# A nanobody against a bacterial DUF192 domain-containing protein

Target sequence: MNVAGIELEIELATTPEEHILGLMYRDRLGDNEGMLFVFPKEKHLSFWMKDTRIPLSIAFINADGRIVQIESMKPYSLDTHVSREKAKYALEMNDGWFKTHKVKEDDMVKIPLTSDDKKMTGNAR

Starting nanobody, numbered sequentially rather than by an antibody scheme: QVQLQESGGGLVQPGGSLRLSCAASGSISDISPMGWYRQTPGNQRELVATIFKSGLARYADSLKGRFTISRENAENTVYLQMNSLKPEDTAIYYCKYEYFYGRYSAEDYWGQGTQVTVSS

In silico complex, binder last:
């Protein structure tokens, strides 16, 4: 996945279990490592930092690939971060990553895989 | 609402192995993980490993490779295989069942704990 001209090393979270687990219990992320959460439909997404040690920033992304919101999230916080607009994806990176690389709300990102592509691949086997 | 029954602890020599088991009963959810935590003297309770019904699992980074979590879904039972045990692994091991109400609400159920002692 490429964002702001940087090639990211991204884990995908596409299932409900992967969405729950997220980056919980991880000790660290590398500088350009992150997690892309993929949901089957656009909706108002809710995220928290339960059992999450790594300070994170999250970008909420709509179905068109537009970043609709970016927030910082504190380790272990149970405060809910809710997308103000409907989103289909969320990208979690180390806290401050988007600011450092001048990634802002309304920027466009290219999504590497869709949930439909993963579903079709799984079903074909 | 959820009852947990732990077993398999005990005394073992350094380098030995133990297998812990935890059976869950009651109101069991399809996507809620089960896992093992431990509490060493003078420290807070820490994750050892957690596993979902699908087999999706996560380990504490420091314990990866020596411990293996597995799950038998028909019996709602999780196992922790502990190999190459060291005195530092001496702790009370707790089973945990996490009941998630969506992504932003959870209820934790804990077992009573089982003692693991590693000494010569």
């Amino acid at each position: 996945m490429n964002v702001a001209g940087i090639e990211l090393e991204i884990e995908l979270a596409t299932t409900p279990e992967e969405h729950i687990l997220g980056l919980m219990y991880r000790d660290r992320l590398g500088d350009n490592e992150g997690m892309l959460f993929v949901f089957p439909k656009e909706k108002h997404l809710s995220f928290w930092m339960k059992d999450t040690r790594i300070p994170l920033s999250i970008a909420f992304i709509n179905a068109d690939g537009r970043i609709v919101q970016i927030e910082s999230m504190k380790p272990y916080s149970l405060d809910t971060h809710v997308s103000r607009e409907k989103a289909k994806y969320a990208l979690e990176m180390n806290d401050g990553w988007f600011k450092t690389h001048k990634v802002k709300e309304d920027d466009m990102v290219k999504i590497p895989l869709t949930s439909d592509d993963k579903k079709m691949t799984g079903n074909a086997r | 609402q959820v009852q947990l029954q732990e077993s398999g602890g005990g005394l073992v020599q350094p380098g030995g192995s133990l297998r812990l088991s935890c059976a869950a009963s009651g109101s069991i959810s399809d996507i809620s993980p089960m896992g093992w935590y431990r509490q060493t003297p003078g420290n807070q309770r820490e994750l050892v490993a957690t596993i979902f019904k699908s087999g999706l699992a996560r380990y504490a980074d420091s314990l990866k490779g020596r411990f293996t979590i597995s799950r038998e879904n028909a019996e709602n039972t999780v196992y922790l295989q502990m190999n190459s045990l060291k005195p530092e692994d001496t702790a009370i091991y707790y089973c945990k069942y996490e009941y998630f109400y969506g992504r932003y609400s959870a209820e934790d159920y804990w077992g009573q704990g089982t003692q693991v002692t590693v000494s010569s």

All structures and changes in binding described here are computed predictions, not experimental observations.

## CDR3 and the surface around target W48

The first step pairs F100Y with Y104P, and predicted binding is essentially unchanged. In CDR3, F100 lies against target I20, W48 and K50, whereas tyrosine keeps only I20. Proline preserves Y104's contacts with target S46 and W48, suggesting that a ring as large as tyrosine's is unnecessary there. The starting design remains the template, the best so far, on which each step builds.

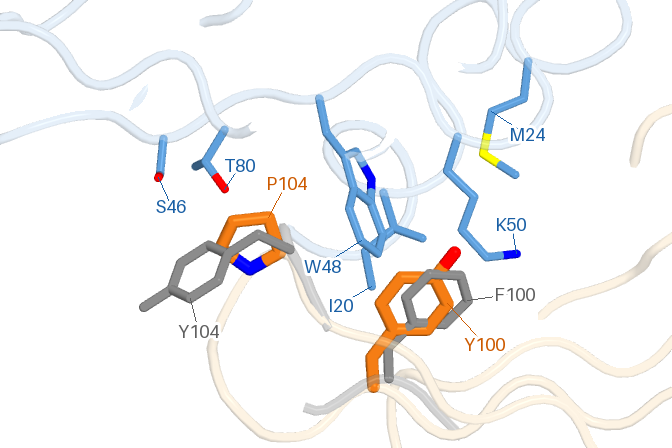
F100Y and Y104P near target I20, S46, W48 and K50, with old side chains gray, new ones orange and target residues blue. Each close-up shows one of several predicted models, with close polar atoms joined by dashes; the text follows the consensus of the predictions, so the two can differ.

S32N with Y104T is expected to enhance affinity. N32, in CDR1, brushes target I20, where serine made no stable contact. The smaller T104 only grazes target W48 and T80, while binder R103 settles against target S46, perhaps because it has more room. Both substitutions enter the template.

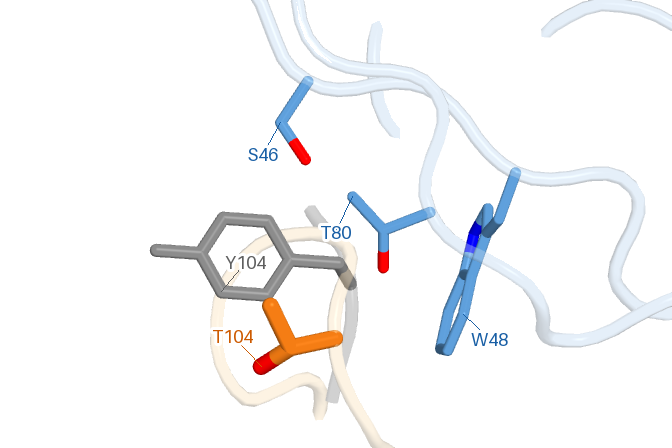
Y104T beside target S46, W48 and T80.

Combining the reversion N32S with R103N leaves the modelled interface about as good as before. N103 trades arginine's contacts with target S46 and W48 for a backbone hydrogen bond to W48. Binder T104 moves against target S46 and F47, which may compensate. The template stands.

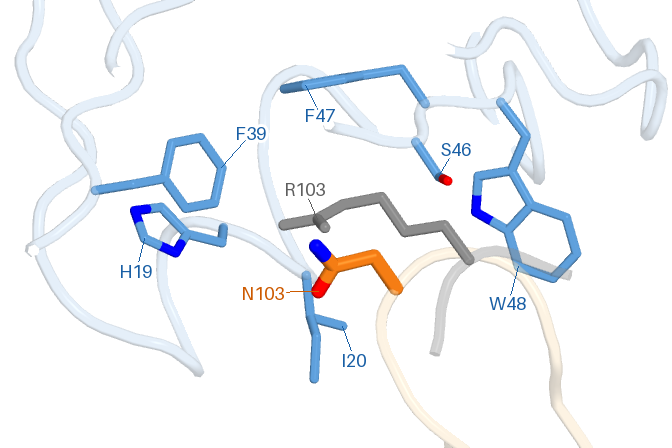
R103N among target H19, I20, F39, S46, F47 and W48.

S54F with F100Y is predicted to impair binding severely, and the nanobody can no longer be placed reliably. In CDR2, S54 hydrogen-bonds to target E17 through both backbone and side chain. Since F100Y was tolerated earlier, the likelier cause is a bulky ring replacing that small hydroxyl group. The pair is dropped.

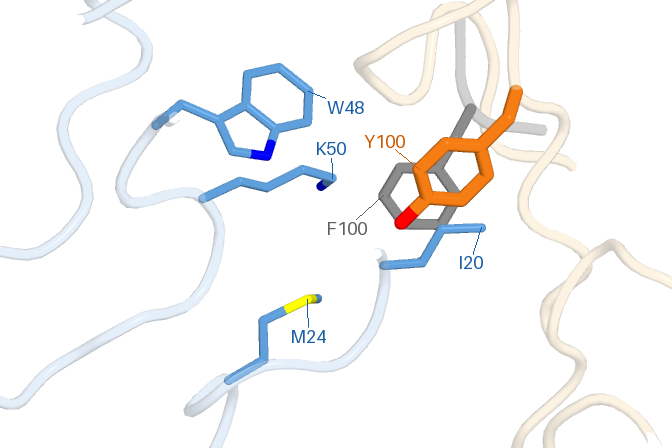
F100Y, superimposed on the template's pose, near target I20, M24, W48 and K50.

With E98Y and R103L, the modelled interface deteriorates sharply. Y98, in CDR3, hydrogen-bonds to target Y25 and rests against target K50, but gives up glutamate's salt bridge to that lysine. L103 loses the hydrogen bond to the target S46 backbone. Either change could be responsible, and neither is kept.

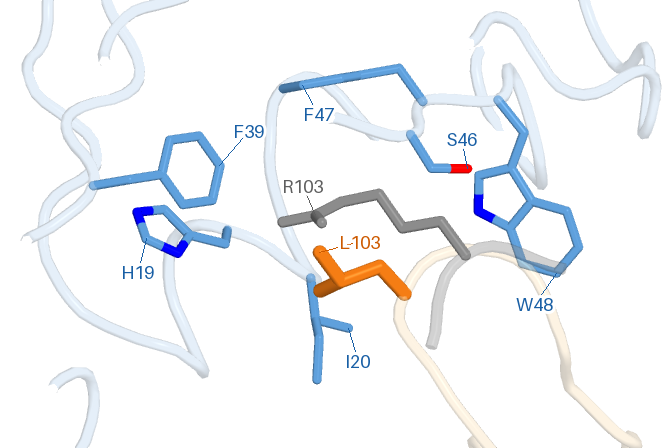
R103L among target H19, I20, F39, S46, F47 and W48.

D30E, F100L and A106M together are expected to reduce affinity greatly, with no dependable binding geometry. In the template, D30 of CDR1 just reaches target E17, while F100 and A106 both meet target K50. Losing the ring or crowding that lysine with methionine might explain the result. All are discarded.

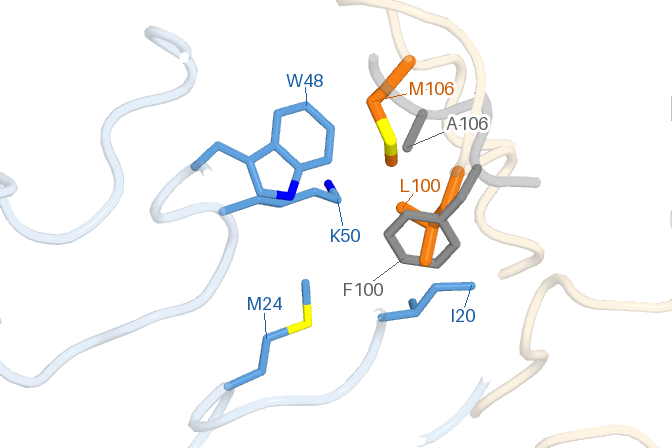
F100L and A106M near target I20, M24, W48 and K50.

## The CDR2 and CDR3 sides of the target's 17–26 segment

L56Y with R58F is predicted to weaken binding greatly. Y56 keeps leucine's contacts with target E17 and L21 but loses E18. R58 lies along target L21, Y25 and R26 and hydrogen-bonds to the backbone of G22 and M24. Phenylalanine still covers L21 and Y25 but cannot donate those bonds, a plausible cost. The template is retained.

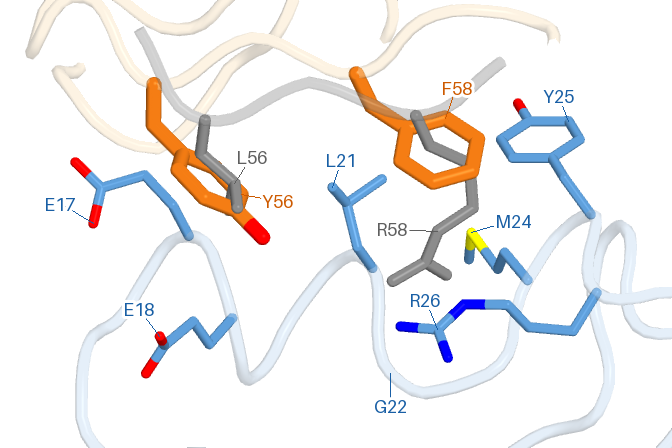
L56Y and R58F along target E17, E18, L21, G22, M24, Y25 and R26.

The modelled interface deteriorates markedly with I31K, F100L and R103E. Lysine in CDR1 abandons isoleucine's hydrophobic contact with target I20, and E103 disengages from target S46 and W48. L100 keeps target I20 and K50 but exchanges W48 for M24. The losses are too spread out to assign, and nothing carries forward.

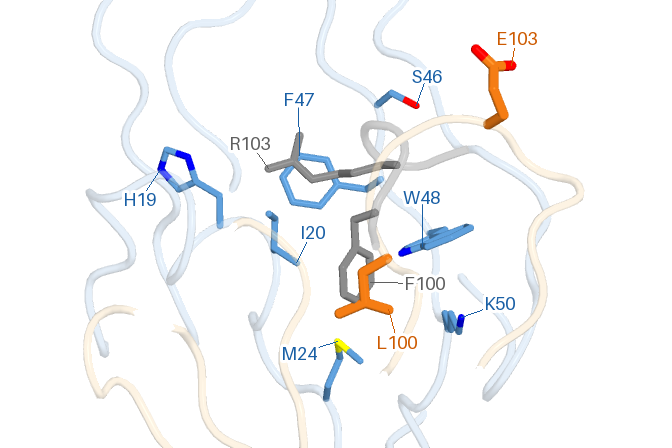
F100L and R103E near target I20, M24, S46, W48 and K50.

E98N with G102T, both in CDR3, is predicted to improve binding. N98 loses the salt bridge to target K50, but also removes a negative charge near target D51, which now pairs with binder K96. Relief of that repulsion may help. T102 has no persistent target contact, though it could reshape the loop, and its neighbour R103 now reaches target H19. This becomes the template.

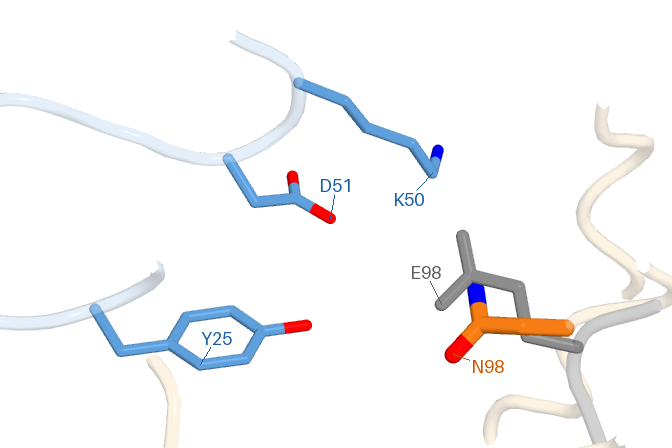
E98N near target Y25, K50 and D51.

A large drop in affinity is expected from R58L with S105K. Leucine retains only target Y25, losing the other side-chain contacts and the hydrogen bonds to the G22 and M24 backbone. K105 skims target W48 just as serine did, so the loss of arginine is the more visible explanation. Neither is adopted.

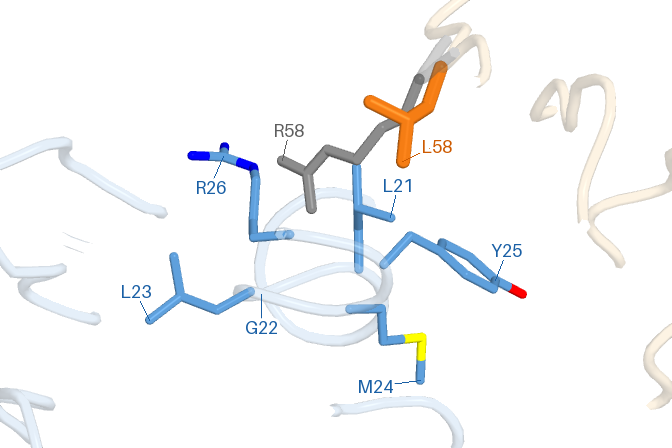
R58L beside the target stretch from L21 to R26.

T50Y with R103Q is predicted to impair binding heavily. Y50, in CDR2, adds a contact with target L21, but binder R58 comes away from target Y25, possibly through crowding. R103 in this template nestles among target H19, I20, F39 and F47, and the shorter glutamine holds only H19 of these. The template is unchanged.

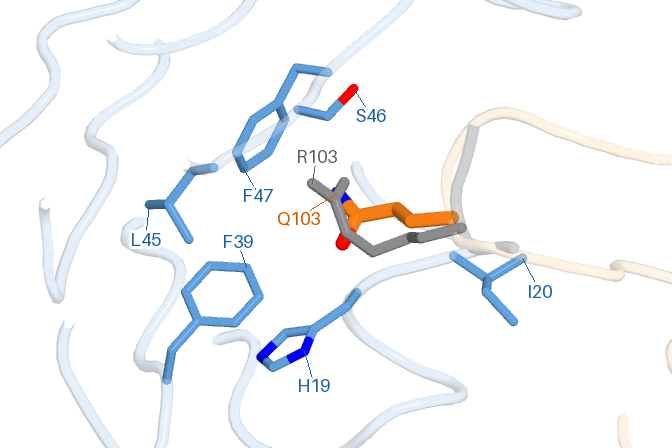
R103Q among target H19, I20, F39, L45, S46 and F47.

After F52L and S54T, the modelled interface deteriorates drastically and no convincing placement remains. F52 in CDR2 spreads its ring over target E17, I20 and L21, a surface leucine may cover less well. Threonine keeps a hydroxyl, but its extra methyl could disturb the approach to E17. Both are set aside.

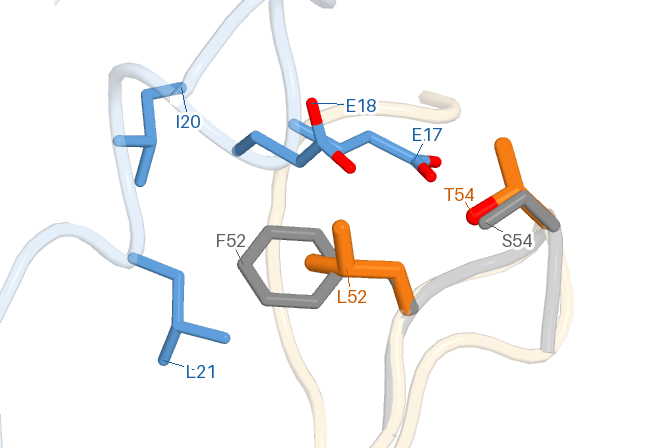
F52L and S54T, superimposed on the template's pose, beside target E17, E18, I20 and L21.

R58I with A106I is expected to reduce affinity steeply, and the binding mode becomes uncertain. Like phenylalanine and leucine, isoleucine at 58 cannot supply arginine's hydrogen bonds to the target backbone. I106 also adds bulk where alanine meets target W48. The template stays.

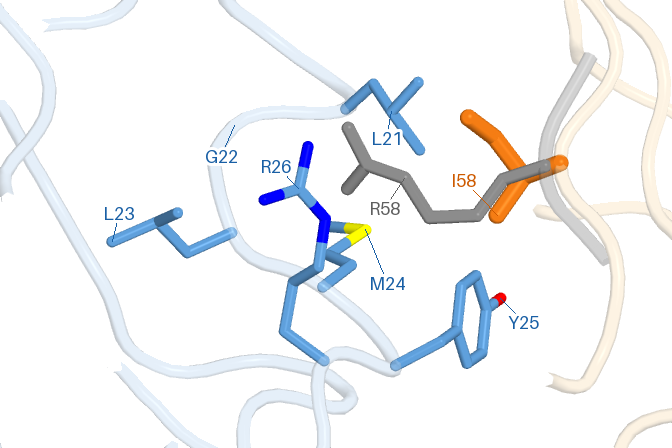
R58I, superimposed on the template's pose, beside target L21 through R26.

## Around target E17, Y25 and K50

For S54A with D108N, binding is predicted to be far poorer, with no trustworthy model of the complex. Alanine removes the hydroxyl that bonds to target E17. Asparagine neutralizes D108, the CDR3 residue that forms a salt bridge with target K50 in this template. Both polar links may matter, and the pair is rejected.

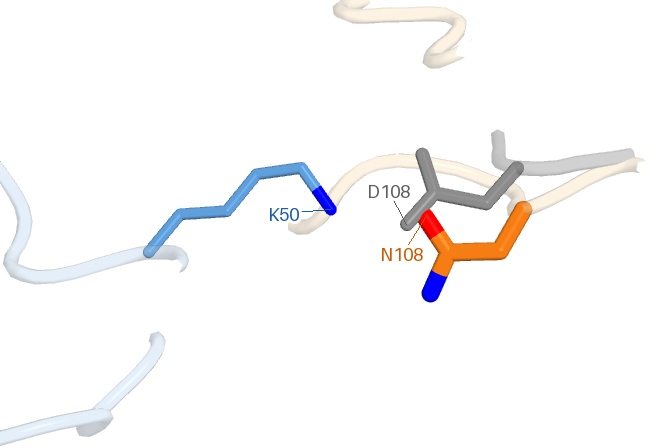
D108N, superimposed on the template's pose, next to target K50.

T50L with D108Q makes the modelled interface deteriorate badly. L50 touches target L21 as well as Y25, but Q108 hardly reaches target K50. That salt bridge disappears along with the one between binder K96 and target D51, which may outweigh the added hydrophobic contact. Neither substitution is kept.

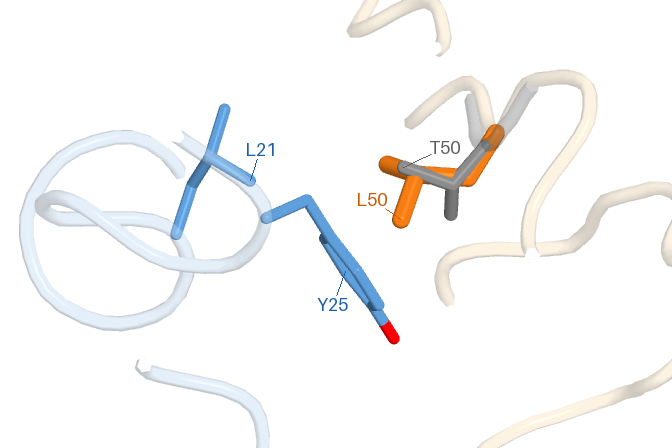
T50L against target L21 and Y25.

F52L, R103F and A106P are expected to reduce affinity severely, leaving the nanobody's position unresolved. They remove the ring over target I20 and L21, take away arginine's side-chain hydrogen bonding near target S46, and constrain the loop beside target W48. Their effects cannot be separated, and the template holds.

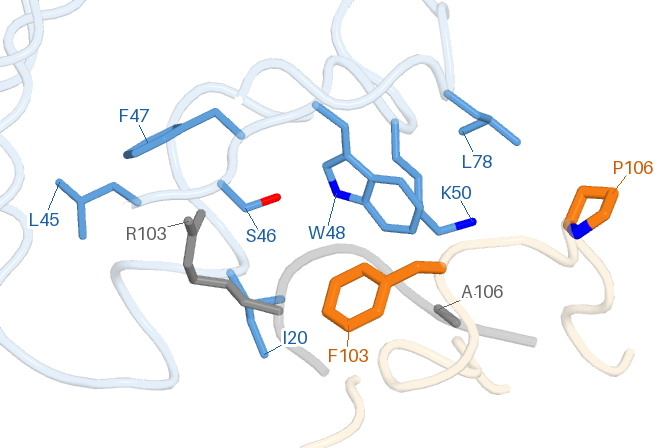
R103F and A106P, superimposed on the template's pose, near target I20, S46, F47, W48 and K50.

With P33A, F100Y and S105D, the modelled interface improves. Position 33 in CDR1 stays clear of the target, Y100 keeps target I20 but releases K50, and D105 only skims target W48. Binder I31 also leaves target I20, so the contacts do not explain the gain. All three join the template.

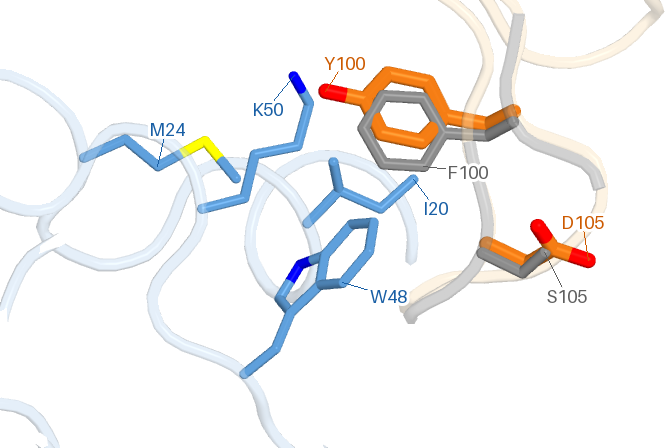
F100Y and S105D near target I20, M24, W48 and K50.

L56I with D108A is predicted to impair binding. Isoleucine, branching closer to the backbone, keeps target E18 but loses E17 and L21. Alanine cannot pair with target K50, and the bridge from binder K96 to target D51 again disappears. The pair is not carried forward.

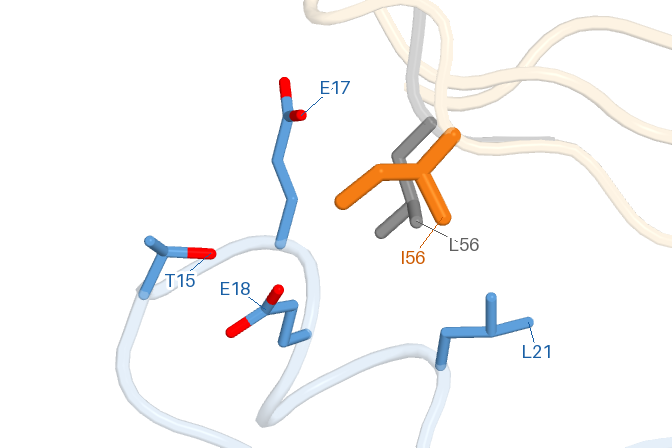
L56I near target T15, E17, E18 and L21.

## What the target asks of a binder

The best design carries S32N, P33A, E98N, F100Y, G102T, Y104T and S105D, and is predicted to bind far better than the starting nanobody.

Final sequence: QVQLQESGGGLVQPGGSLRLSCAASGSISDINAMGWYRQTPGNQRELVATIFKSGLARYADSLKGRFTISRENAENTVYLQMNSLKPEDTAIYYCKYNYYYTRTDAEDYWGQGTQVTVSS

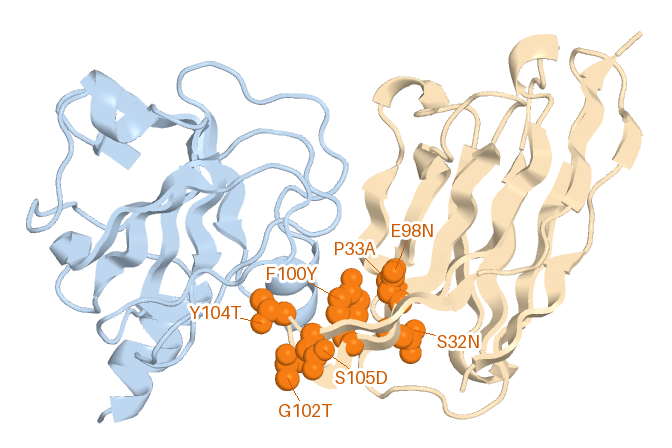
The final complex, with the target pale blue, the binder pale orange and side chains that differ from the start as orange spheres.

Because substitutions always came in groups, each position's role is an inference. The predictions favor leaving CDR2 intact: aromatic F52 over target I20 and L21, a small hydroxyl at S54 for target E17, leucine at 56 against E17, E18 and L21, and R58 donating hydrogen bonds to the G22 and M24 backbone. Target Y25 is held by compact binder T50 and by framework L47 and Y37, the latter through a hydrogen bond.

In CDR3, they favor an aromatic residue at 100 against target I20, and small T104 and A106 beside target W48. Arginine suits 103, reaching target H19, I20, F39 and F47, although a variant with asparagine there held level earlier. The preferred charge pattern pairs binder D108 with target K50 and binder K96 with target D51, with a neutral amide at 98.

The changes to avoid, judging by the predictions, are hydrophobic replacements for R58, any of the tested departures from S54, leucine at 52 or 100, extra bulk at 50 or 106, and loss of the negative charge at 108.